Scientist: How does a helical binder grip a site made mostly of loops, where acidic side chains that favor water lie beside aromatic rings that favor burial? The target is a BP74 N-terminal domain-containing protein from Micromonosporaceae.

Target: MRTTVRAVLAAMAITAGLAASATPAAAAPVEPREGYVATIEVLRGPPEPGEEVIPNEKFRVQLIERQDIKDAFEVLRSANFTKHINGEIVRTPSRYNPGYTWHLNPYNVAFYERSMEVCDGQPSFVTADWWNEPRFCPWHGKVVKMERVSR

Starting 90-residue minibinder: MISLLEYLFYRAKRLESLDDLEEHYNLLREYAEKHGFSESSLETAENGVKHVFKGVTSQEEFEEKKNELLKMGRQHIGGKKIFSDEYIEQ

Colleague: Every structure and binding verdict here comes from computation, with nothing measured. The starting binder, our first baseline, has no reliably predicted pose.

Scientist: Does L5T/E43Y weaken or strengthen binding?

Colleague: Neither; predicted binding is steady. With these mutations in helices 1 and 3, the pose is still uncertain, so there are no contacts to compare. The baseline stays.

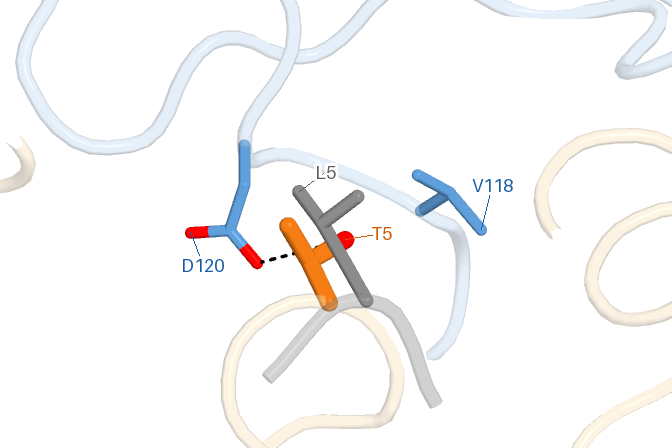
L5T is shown with the old side chain gray, the new one orange, and target V118 and D120 blue. Dashes in these pictures mark polar contacts in a single prediction; the text counts only contacts that most of the models share.

Scientist: Does H51I leave binding intact?

Colleague: No, it impairs predicted binding and is dropped. Neither version of this helix 3 position gives a dependable pose, so the cause is unclear.

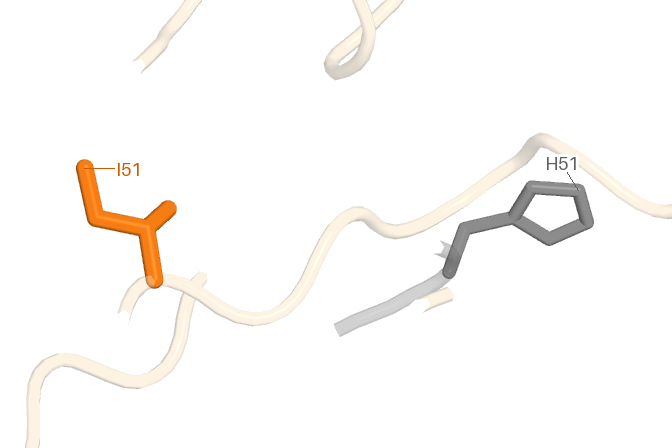
H51I is shown with the old binder laid onto the new pose.

Scientist: Is the binder improved by G48L?

Colleague: It appears so in the prediction. A defined pose emerges, with the new leucine on helix 3 against target W130. Leucine probably supplies a nonpolar surface that glycine lacks, and may also steady the helix. This becomes the baseline.

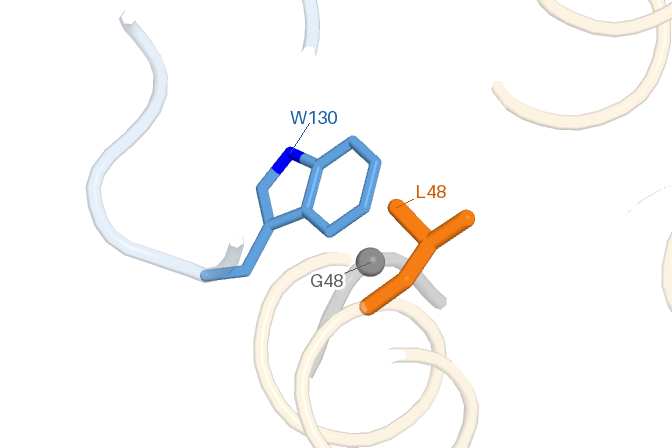
G48L is shown with target W130.

Scientist: Relative to that baseline, is I82E/S84I tighter or looser?

Colleague: Neither; predicted affinity is about the same. Neither loop position holds a lasting target contact. Binder K80 trades target E48 for H140, and binder I77 loses a backbone hydrogen bond to target G45. Neither mutation is kept.

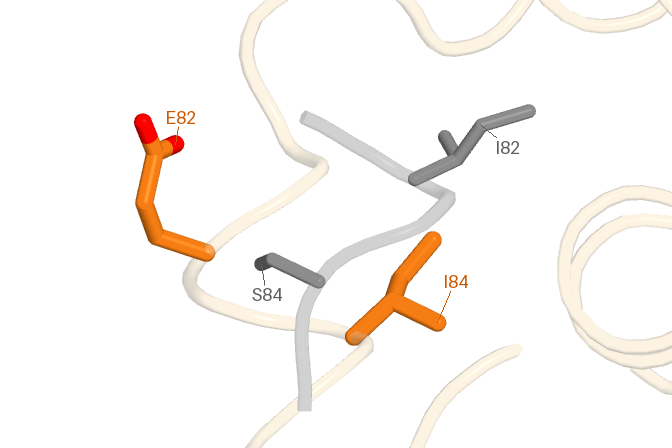
I82E/S84I is shown with the old binder laid onto the new pose.

Scientist: Is binding increased, decreased or unchanged by L48E/H76Q?

Colleague: Decreased, as modelled, and the pose becomes uncertain. In the baseline, L48 rests on target W130, while H76 on helix 4 hydrogen-bonds to target D120 and Q122 and lies against G121 and F125. A charge beside the tryptophan could be costly, as could disturbing the histidine's network, but this design cannot separate them. The baseline stands.

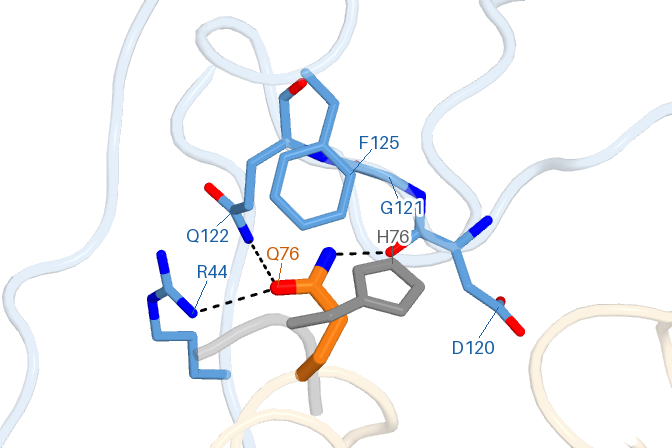
H76Q is shown with target R44, D120, G121, Q122 and F125.

Scientist: Does M72L/S84T weaken or strengthen binding?

Colleague: It weakens predicted binding. M72 on helix 4 nestles against target F125 and W130, whereas leucine only grazes F125, suggesting that methionine's longer, flexible chain fits better. Binder position 84 stays clear of the target. Among other changes, binder R74 loses its salt bridge to target E51. Both mutations are dropped.

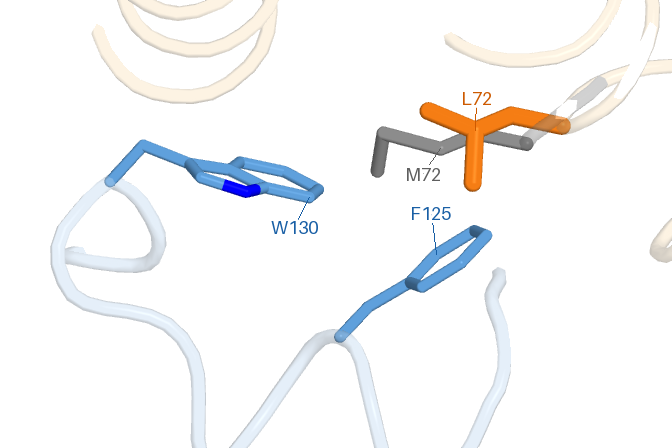
M72L is shown with target F125 and W130.

Scientist: Does M1I/F9D leave binding intact?

Colleague: No, modelled binding suffers. The binder's first residue leaves target W139 and merely brushes R114. The pose shifts, and binder L5 loses target F125. Position 9 on helix 1 has no stable contact either way, though aspartate may be unwelcome near an acidic site. The baseline holds.

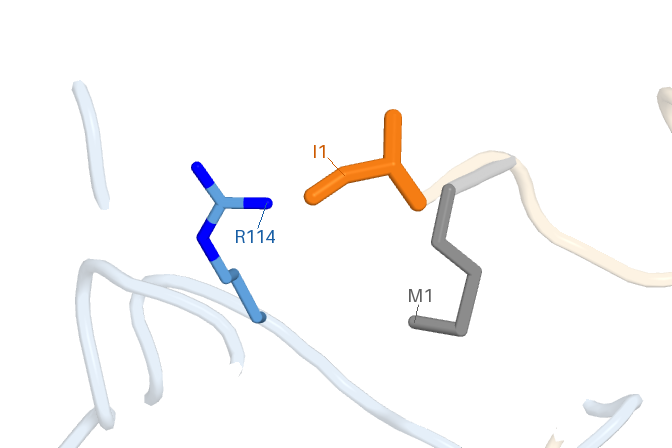
M1I is shown with target R114, the old binder laid onto the new pose.

Scientist: Is E6Y/L8V/L18P/I88L a tighter or looser binder than the baseline?

Colleague: Tighter, by prediction. On helix 1, E6 puts a negative charge near target D120; tyrosine instead hydrogen-bonds to that aspartate and lies against it. Relieving repulsion is a plausible reason, though the other three mutations, which make no lasting target contact, could act indirectly. All four enter the baseline.

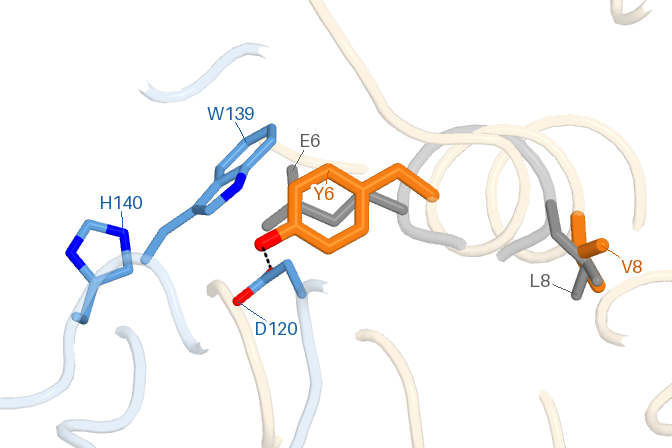
E6Y/L8V is shown with target D120, W139 and H140.

Scientist: How would you classify the effect of Y6E/I82E on binding?

Colleague: As a predicted decrease. Binder position 6 gives up its hydrogen bond and again confronts target D120 with a like charge, while loop position 82 stays off the interface. That fits the repulsion idea, and the baseline is retained.

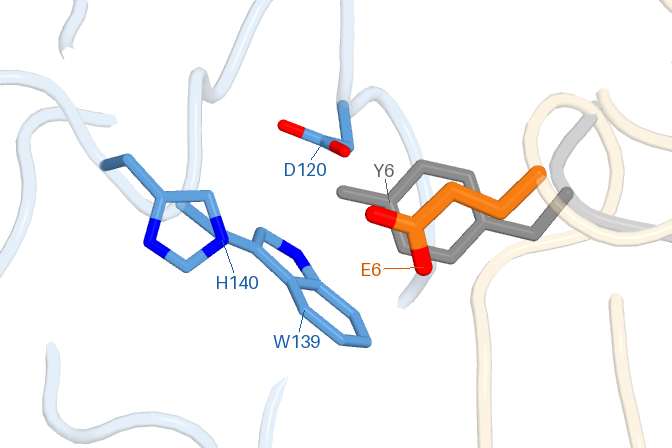
Y6E is shown with target D120, W139 and H140.

Scientist: Does K81R/I82E weaken or strengthen binding?

Colleague: It strengthens computed binding. Neither loop residue consistently touches the target, so their own contacts do not explain it. Nearby, binder G79 gains a backbone hydrogen bond with target P46, perhaps because the loop settles differently. Both mutations carry forward.

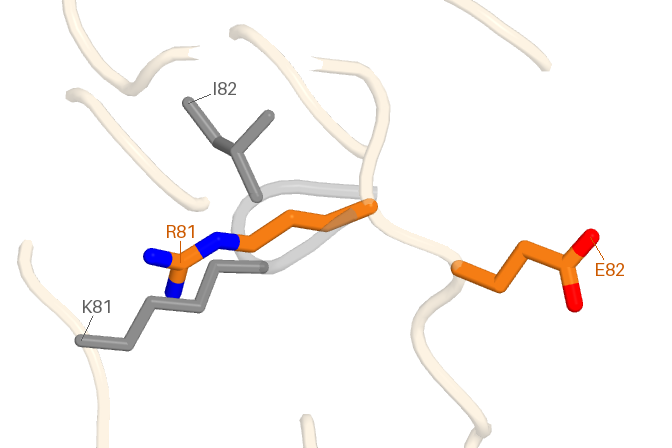
K81R/I82E is shown with no target residue close enough to draw.

Scientist: Does Y6E alone leave binding intact?

Colleague: No, it severely impairs predicted binding. In this baseline, Y6 only skims target D120, so the penalty probably owes more to the added negative charge than to the missing ring. Binder M72 also loses target W130. Tyrosine stays.

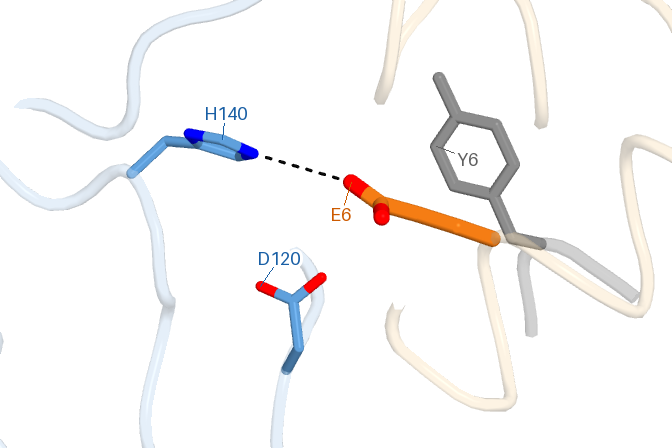
Y6E is shown with target D120 and H140.

Scientist: Is the binder improved by S3T/Q75Y?

Colleague: It appears not; predicted binding worsens. In the binder's opening loop, S3 hydrogen-bonds to target D120, while threonine lies against V118 and W139 instead. On helix 4, Q75 contacts target R44 and I54; tyrosine leaves I54, rests against R44, E57 and Q122, and hydrogen-bonds to E57 and G45. Binder G79 also loses its bond to target P46. The new contacts apparently fail to repay the losses, and neither mutation is kept.

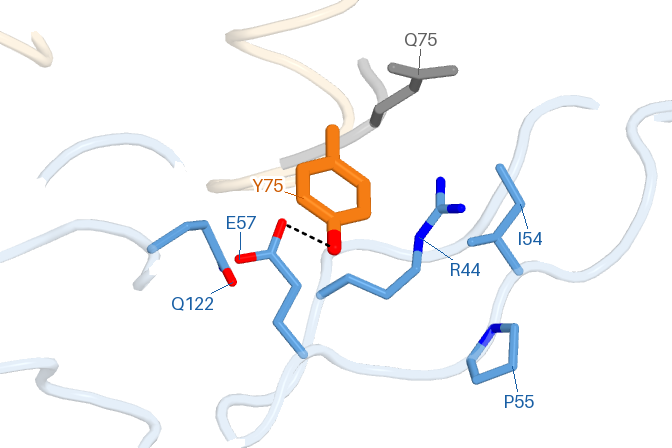
Q75Y is shown with target R44, I54, P55, E57 and Q122.

Scientist: Against the baseline, is Y6R/K65R tighter or looser?

Colleague: Tighter, as computed. Binder R6 forms a salt bridge with target D120, and binder L5 gains contact with target W131. Position 65 on helix 4 has no persistent target contact, so charge pairing is the likelier cause, though it is not isolated. Both mutations join the baseline.

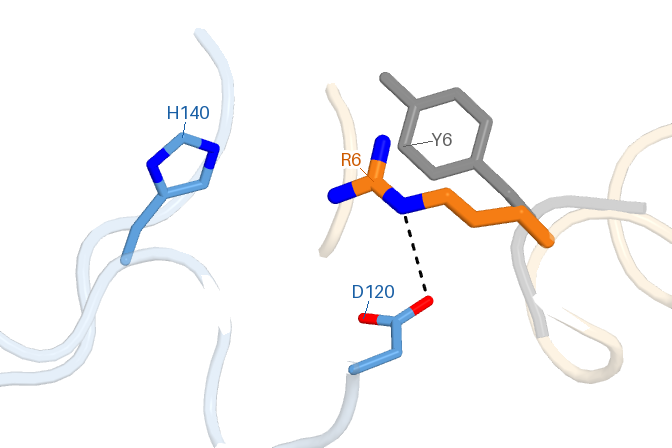
Y6R is shown with target D120 and H140.

Scientist: Is binding increased, decreased or unchanged with R6H/E43L?

Colleague: Decreased, in the prediction. Histidine, usually neutral, replaces the salt bridge to target D120 with a hydrogen bond, and binder S3 and L5 lose hold of that aspartate. On helix 3, leucine touches target N132 but cannot supply glutamate's hydrogen bond. Either mutation could be responsible, and both are dropped.

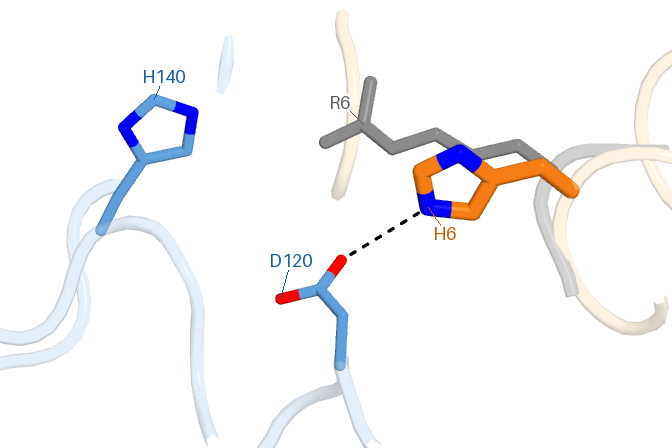
R6H is shown with target D120 and H140.

Scientist: Does S3K/F9V weaken or strengthen binding?

Colleague: It greatly weakens predicted binding. Despite its positive charge, lysine scarcely reaches target D120, and serine's hydrogen bond is gone. Binder F9 rests on target F125 in this baseline, a contact the smaller valine lacks. The pose shifts, and binder L5 loses target F125, W130 and W131, which may explain the size of the drop. The baseline stays.

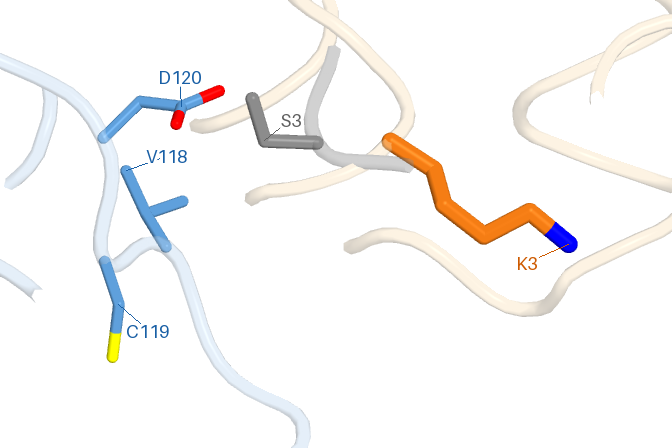
S3K is shown with target V118, C119 and D120.

Scientist: Which design is best overall?

Colleague: The one carrying E6R/L8V/L18P/G48L/K65R/K81R/I82E/I88L relative to the start. Its predicted binding is far better, and its interface is confidently modelled.

Final sequence: MISLLRYVFYRAKRLESPDDLEEHYNLLREYAEKHGFSESSLETAENLVKHVFKGVTSQEEFEERKNELLKMGRQHIGGKREFSDEYLEQ

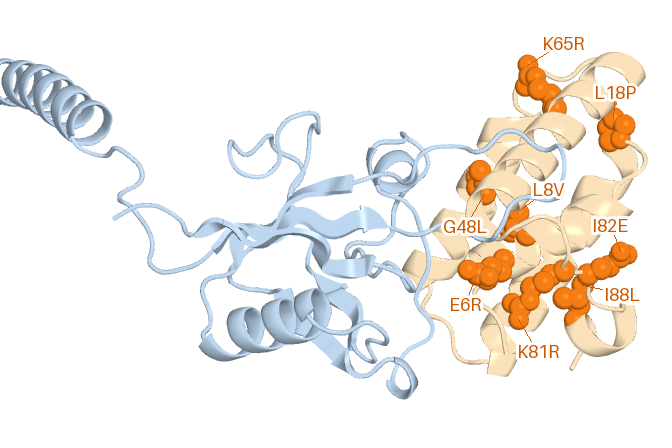
The final complex is shown with the target pale blue, the binder pale orange, and side chains that differ from the start as orange spheres.

Scientist: What does this target want from a binder?

Colleague: The predictions favor nonpolar cover for target F125, W130 and W131, supplied by binder L5, F9, L48 and M72, with H51 also against W130. Around target D120, they favor a positive arginine at binder position 6, a small hydrogen-bonding serine at 3, and histidine at 76, which also bonds to target Q122. Polar contacts complete the interface: helix 3 meets target N132 and E133, and binder R74 pairs with target E51.

They disfavor glutamate at binder position 6, glycine at 48 and isoleucine at 51. With less certainty, because the mutations come in pairs, they also argue against charge at 48, bulkier residues at 3, and shorter side chains at 9 and 72.